The target is a CopG family transcriptional regulator from Chloroflexota.

Target sequence: MAESGFAAIQRSQIEITIGELLLSSDYYMRESIVERLRHMIAHADPSLDISKLSEAAREELVEVGLLPEQ

Starting binder sequence: SEIEELEELLEEILAELPSPKHQALLRLSFENLIEAMRFLEARPSRRALHQVRQAKGFVGRRMGKIGVSQATRARKRRIVNRSLDRIEAEHLPA

Co-folded model of the target and the binder:
Amino acid sequence: MAESGFAAIQRSQIEITIGELLLSSDYYMRESIVERLRHMIAHADPSLDISKLSEAAREELVEVGLLPEQ
Amino acid sequence: SEIEELEELLEEILAELPSPKHQALLRLSFENLIEAMRFLEARPSRRALHQVRQAKGFVGRRMGKIGVSQATRARKRRIVNRSLDRIEAEHLPA
């Protein structure tokens, strides 16, 4: 399934939000961002291509438990 | 155009932000909103309209976190809403 224009816009927001997470050192702030990321991923267009996220972004999602290791 | 007004507003805000990391994230957030607006203009639909509204909220939350003034945030909302109202009226009748 090819990623739609809707999904690409959503993926960009996920990338930006991971950037916010990487800048955050406060435990409660980080937990809030992780919960927001979980919601965004759960409600994303089905065609969203997680492999198009940057490597750093995918690594952070694995680290916080939102993406399985592969 | 509303997109040009948003680009001008972004540069005004960035000129006053001290943090390069906050500048970069805000720029990416505005670019995301503008891309959603261009998508809506090219292919008007209720789904595309909803996505612009979501991107508007996404930018607004970031502006709030970095302390952008209420007046500036209101200006952003007015610019975006003007584009949404025009497109909804012209292409998406009830």

All structures and binding outcomes here are computer predictions, not laboratory measurements.

## Variant 1: Q51L/R62Q

The starting binder is the first reference. On its third helix, Q51 packs against target F6 and I9 and hydrogen bonds to the F6 backbone, while R62 forms a salt bridge with target E20. What do leucine and glutamine do in their place?

Result: Predicted affinity is higher, and this variant becomes the reference. L51 keeps the packing against F6 and I9, and Q62 hydrogen bonds to E20. Binder L25 and N32 also gain contact with target I16. Leucine plausibly suits the greasy F6/I9 patch, though either substitution could be responsible.

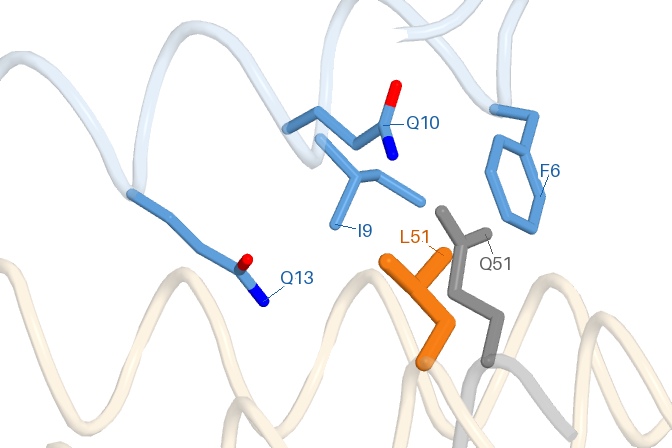
Q51L beside target F6, I9, Q10 and Q13, with the old side chain in gray, the new one in orange and target residues in blue. Each close-up shows one of several predicted models, with close polar atoms joined by dashes; the text follows the consensus of the predictions, so the two can differ.

## Variant 2: N32E

Binder N32, on the second helix, hydrogen bonds to target S12, Q13 and the I9 backbone, and packs against Q13 and I16. How does a longer, negatively charged side chain fare?

Result: The predicted effect is positive, and E32 joins the reference. The binder shifts, letting E32 form a salt bridge with target R36 and a hydrogen bond with T17 while staying against Q13 and I16. Binder S29 gains a hydrogen bond to target E20. These links probably outweigh the lost contacts and the nearness of E32 to the negative E20.

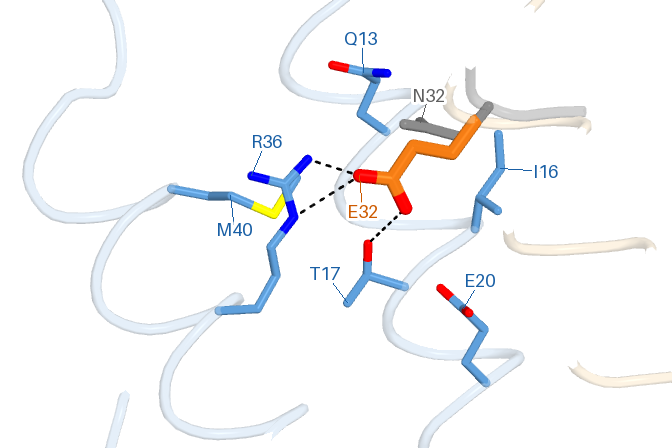
N32E near target Q13, T17, E20 and R36, with the old binder laid onto the new pose.

## Variant 3: E35I/K65L

In the current pose, binder E35 on the second helix hydrogen bonds to target S12, and K65 on the third rests against target M29. What if both become hydrophobic?

Result: Predicted affinity rises, and both substitutions are carried forward. I35 packs against target S12 and Q13, and L65 against M29. Nonpolar side chains cost less to bury than charged ones, which may explain the gain, but their separate shares are unknown.

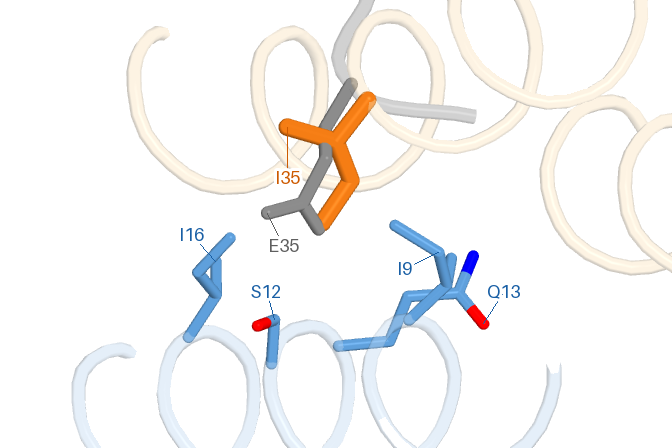
E35I beside target I9, S12, Q13 and I16.

## Variant 4: E32L

Binder E32 lies against target Q13, hydrogen bonds to T17 and pairs with R36, close to the like-charged E20. What happens with leucine here?

Result: Predicted affinity is much lower, and the binder cannot be placed with confidence. Leucine can form neither a salt bridge nor a side-chain hydrogen bond, and losing these seems to cost far more than removing the repulsion saves.

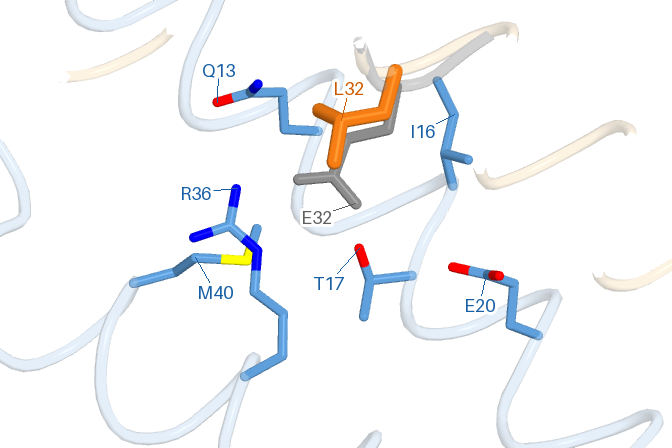
E32L laid onto the reference pose, near target Q13, T17, E20 and R36.

## Variant 5: E32N/I35A

This variant restores asparagine in place of E32, the partner of target T17 and R36. It also trims I35, which covers target S12 and Q13. How does the pair compare?

Result: The predicted effect is negative, so the reference stays. The pose shifts, N32 resumes its earlier bonds to target I9, S12 and Q13, and A35 touches I9. The R36 salt bridge is gone, as is the bond from binder S29 to target E20. This fits variant 2, although the smaller alanine may contribute.

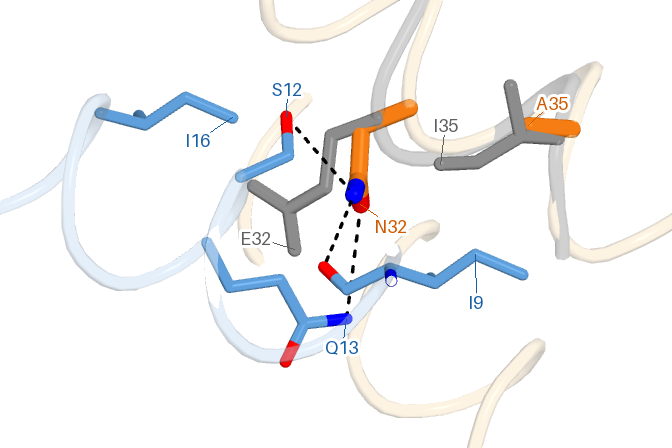
E32N/I35A near target I9, S12, Q13 and I16, with the old binder laid onto the new pose.

## Variant 6: S29D/Q62E

In the reference, binder S29 on the second helix hydrogen bonds to target E20, and binder Q62 now bonds to target S32. What comes of making both acidic?

Result: Predicted affinity falls sharply, with no reliable pose. Both substitutions bring negative charge near target E20, so repulsion is a reasonable guess, though neither is tested alone.

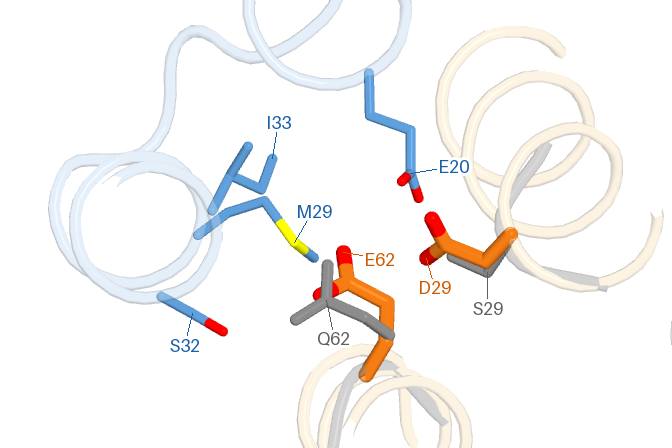
S29D/Q62E laid onto the reference pose, near target E20, M29, S32 and I33.

## Variant 7: I66S

Binder I66, on the third helix, only grazes target M29. What does a small, polar serine do here?

Result: The predicted effect is strongly negative, and the docking becomes uncertain. So slight a contact does not explain the loss. Isoleucine may help support the binder's own fold.

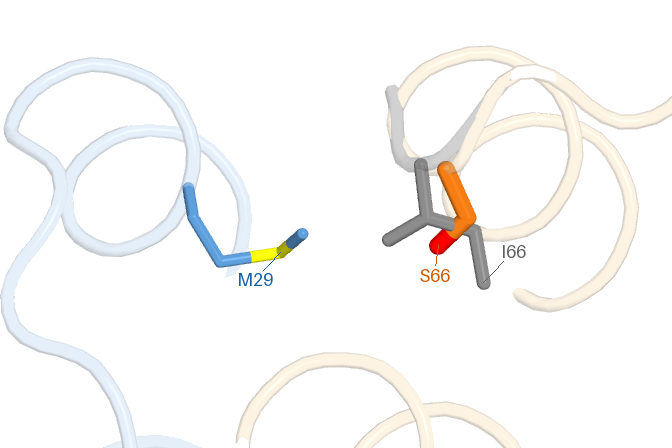
I66S laid onto the reference pose, beside target M29.

## Variant 8: R47E

Binder R47, early in the third helix, packs against target F6 and forms a salt bridge with D45 in a target loop. What follows from reversing its charge?

Result: Predicted affinity is far lower. E47 still packs against F6, but the salt bridge disappears. Losing arginine's pairing with D45 is the likely cause.

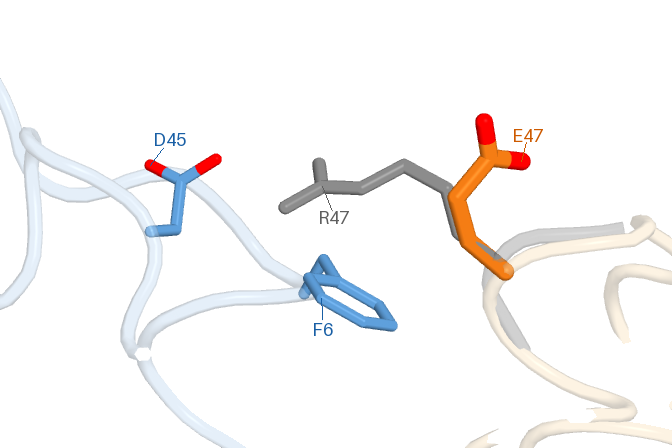
R47E beside target F6 and D45.

## Variant 9: E32R/F58R

Binder E32 pairs with target R36, while F58 on the third helix packs against target E20, I33 and R36. How does the interface respond to arginine at both positions?

Result: The predicted effect is large and negative, and no trustworthy pose emerges. Arginine could in principle pair with target E20, but it may also be repelled by R36. The loss of the acid and the loss of the aromatic ring cannot be separated here.

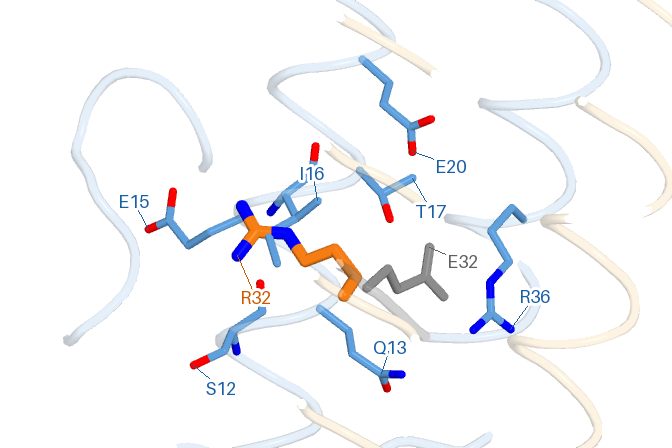
E32R laid onto the reference pose, near target Q13, T17, E20 and R36.

## Variant 10: F58H/Q62L

Histidine replaces binder F58, which lies across target E20, I33 and R36. Leucine replaces Q62, the partner of target S32. What does this exchange of polarity do?

Result: Predicted affinity drops steeply, leaving the binder's placement in doubt. The smaller, more polar ring may cover I33 less well, and leucine cannot keep the hydrogen bond. Either could account for the drop.

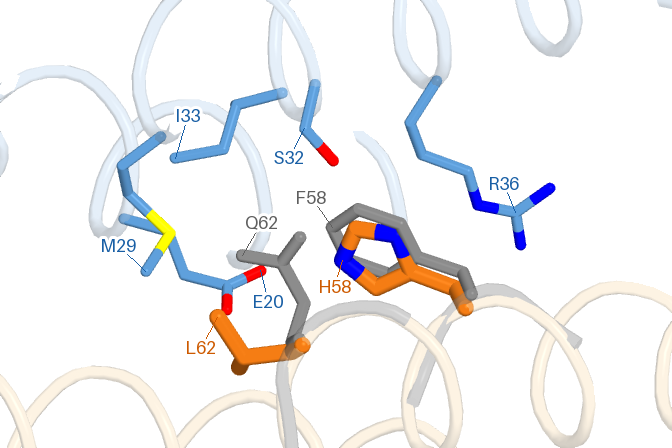
F58H/Q62L laid onto the reference pose, near target E20, S32, I33 and R36.

## Variant 11: E32Y/A55V

Binder E32 links target T17 and R36, and A55 on the third helix only brushes target Q13 and R36. What is the effect of larger side chains at both?

Result: The prediction is much less favorable and offers no dependable pose. Tyrosine gives up the salt bridge, and the added bulk may crowd the space around Q13 and R36. Valine's own effect is unknown.

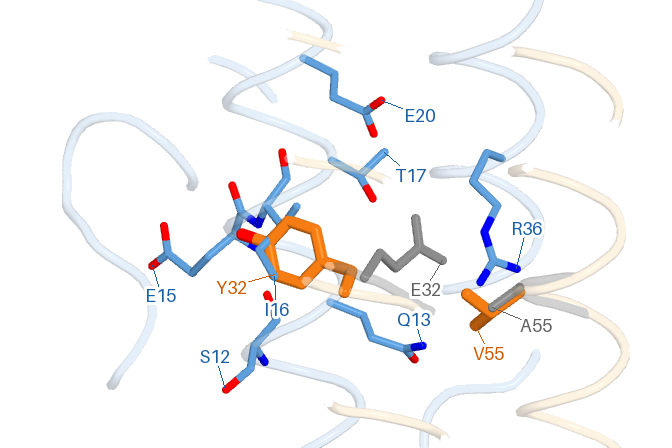
E32Y/A55V laid onto the reference pose, near target Q13, I16, T17 and R36.

## Variant 12: R47K

Binder R47 touches target F6 and pairs with D45. How does lysine, with the same positive charge, compare?

Result: Predicted affinity is much lower, and the pose is unresolved. Charge alone appears insufficient. Arginine's longer reach and flat guanidinium group may let it engage D45 and F6 together.

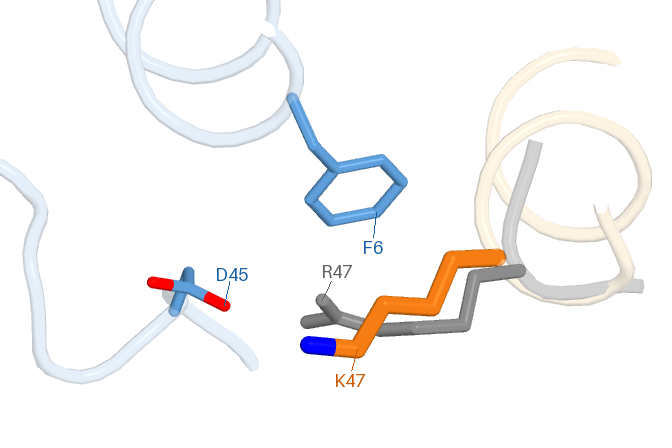
R47K laid onto the reference pose, beside target F6 and D45.

## Variant 13: L25V

Binder L25, on the second helix, packs against target E20, L23 and M29. What changes with the shorter valine?

Result: Predicted affinity is essentially unchanged, and the reference keeps L25. V25 still touches E20 and L23 but loses M29. Meanwhile, binder Q62 gains a hydrogen bond to target E20 and L65 reaches target Y28, which may compensate.

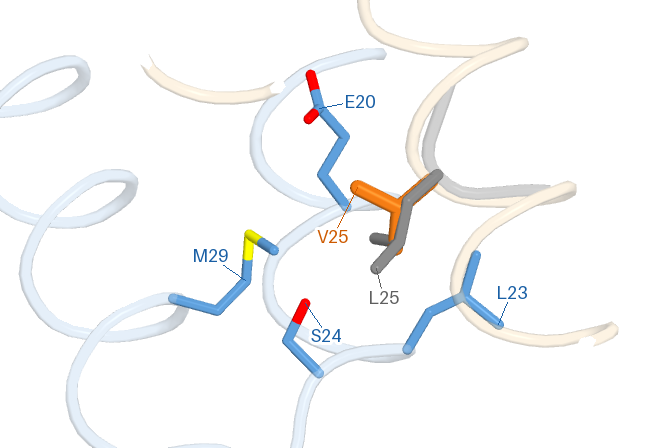
L25V beside target E20, L23, S24 and M29.

## Variant 14: S29T/Q62F

Binder S29 and Q62 hydrogen bond to target E20 and S32, respectively. What happens with threonine at 29 and phenylalanine at 62?

Result: The predicted effect is strongly negative, without a convincing pose. Threonine keeps a hydroxyl but adds a methyl group, while phenylalanine replaces a hydrogen-bonding amide with a bulky ring. Crowding or the lost bond could be to blame.

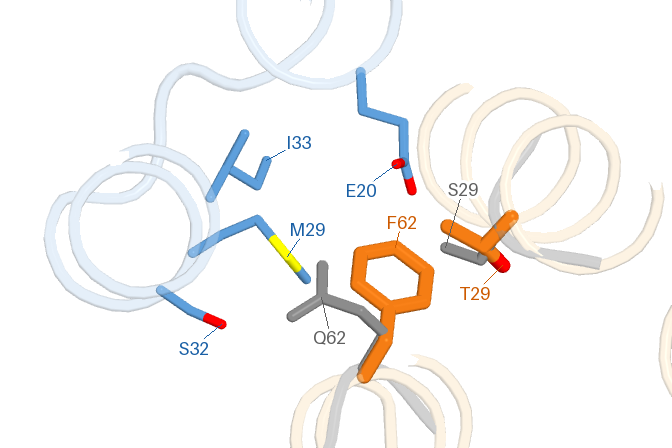
S29T/Q62F laid onto the reference pose, near target E20, M29, S32 and I33.

## Variant 15: R47A/L51R

Binder R47 contacts target F6 and D45, and L51 packs against target F6, I9 and Q13. What if the arginine moves one helical turn along, leaving alanine behind?

Result: Predicted affinity is far lower, and the arrangement of the complex is uncertain. Alanine cannot pair with D45, and R51 would put a charge on a hydrophobic patch. Given variants 8 and 12, losing R47 could be enough by itself.

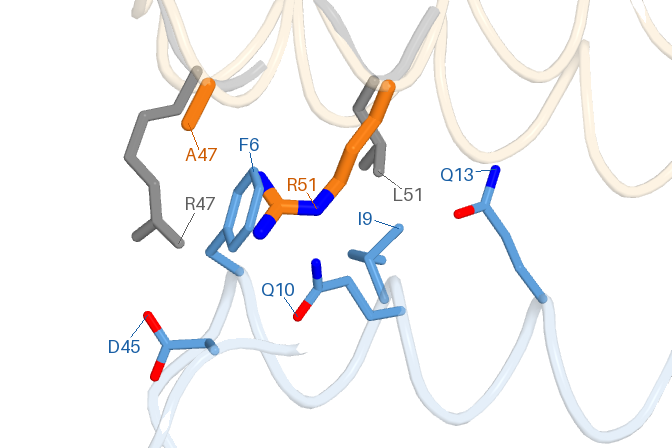
R47A/L51R laid onto the reference pose, near target F6, I9, Q13 and D45.

## Variant 16: I35M

Binder I35 sits against target S12 and Q13. How does methionine, also hydrophobic but unbranched, fare?

Result: Predicted affinity declines sharply, and no pose is well supported. The contacts offer no clear explanation, though isoleucine's compact, branched shape may fit better than a long, flexible chain.

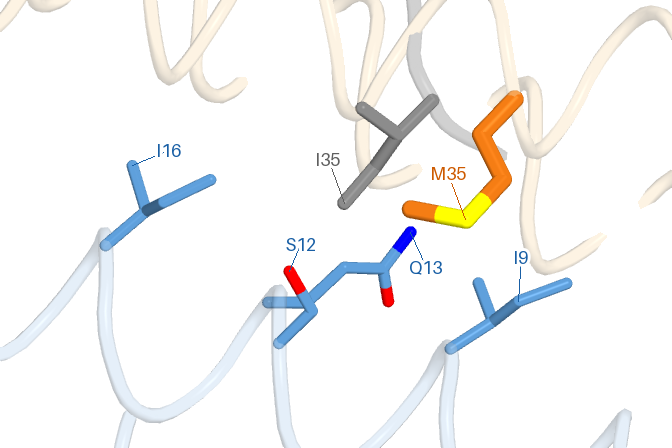
I35M laid onto the reference pose, beside target I9, S12, Q13 and I16.

## Variant 17: E32Y/Q62M

Tyrosine again replaces binder E32, the partner of target T17 and R36. This time it comes with methionine in place of Q62, which bonds to target S32. What does this combination do?

Result: The predicted effect is heavily negative, with the binder's position unsettled. Both substitutions remove polar links. The loss agrees with every other replacement of E32, but methionine may share responsibility.

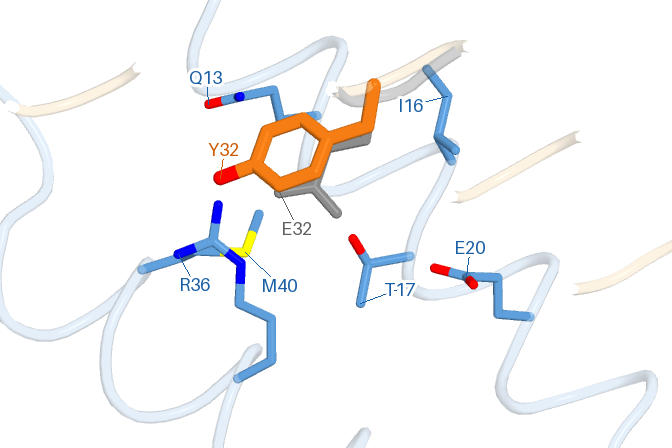
E32Y laid onto the reference pose, near target Q13, T17, E20 and R36.

## Variant 18: L28Y/S29K

On the second helix, binder L28 packs against target I16, G19 and E20, and S29 hydrogen bonds to E20. How do tyrosine and lysine compare?

Result: Predicted affinity is much lower despite new contacts. Y28 extends to target L23, and K29 forms a salt bridge with E20 but sits near the positive target R36. Binder E32 loses its bond to target T17, and binder Q54 leaves target H39. Repulsion and these disturbances may outweigh the additions.

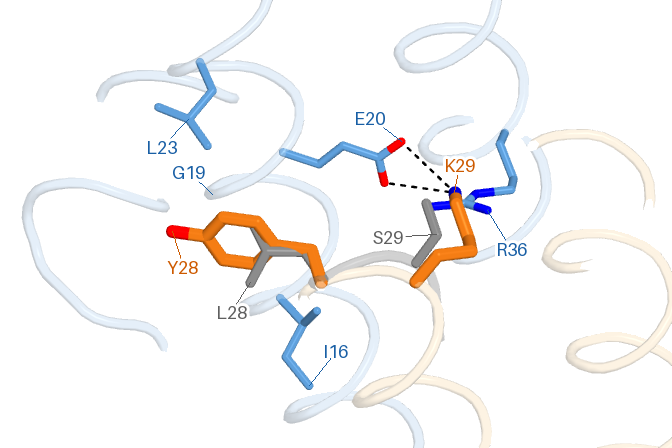
L28Y/S29K beside target I16, G19, E20, L23 and R36.

## Variant 19: S29N/Q62V

Asparagine replaces binder S29, the hydrogen-bond partner of target E20, and valine replaces Q62, the partner of target S32. What is the outcome?

Result: The predicted effect is strongly negative, and the pose cannot be trusted. Asparagine may be too large for serine's place, while valine has no polar group and is less comfortable in a helix. Their effects cannot be told apart.

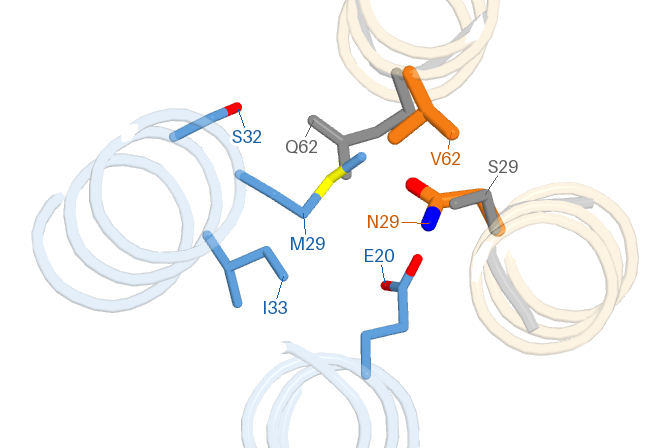
S29N/Q62V laid onto the reference pose, near target E20, M29, S32 and I33.

## What this target wants

The best design is variant 3, which carries N32E/E35I/Q51L/R62Q/K65L. Its predicted affinity is much higher than that of the starting binder, and its interface is modelled with confidence.

Final binder sequence: SEIEELEELLEEILAELPSPKHQALLRLSFEELIIAMRFLEARPSRRALHLVRQAKGFVGRQMGLIGVSQATRARKRRIVNRSLDRIEAEHLPA

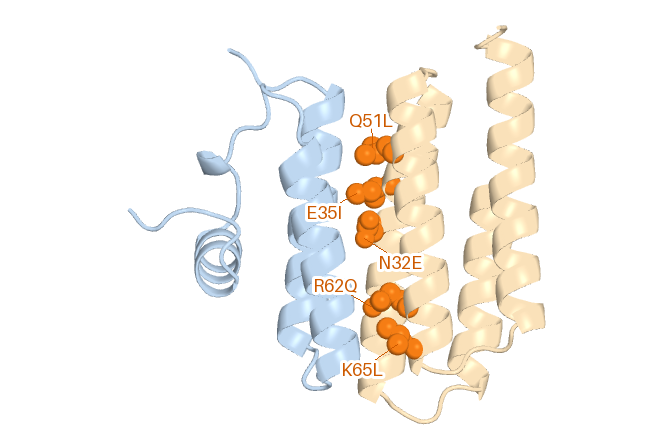
The final complex, with the target in pale blue, the binder in pale orange and side chains that differ from the start as orange spheres.

The predictions most clearly favor two charged anchors on the binder: E32, which engages target R36 and T17, and R47, which pairs with target D45 and rests on F6. Single substitutions support both, and even lysine does not stand in for R47.

Around these anchors, the favored design uses nonpolar packing. Binder F39 and L51 cover target F6 and I9, I35 lies against S12 and Q13, L28 against I16 and G19, F58 against I33 and R36, and L65 against M29. Shape appears to matter at binder position 35, where methionine is disfavored, while position 25 accepts leucine or valine. I66 is worth keeping despite its slight contact.

The predictions also favor neutral hydrogen bonders, with binder S29 facing target E20 and Q62 facing target S32, although these positions, like 51 and 58, were only changed in pairs. They argue against removing either anchor, against added charge at 29 or 58, and against acidic or hydrophobic side chains at 62. Because target E20 and R36 lie close together, a charge that attracts one risks repelling the other.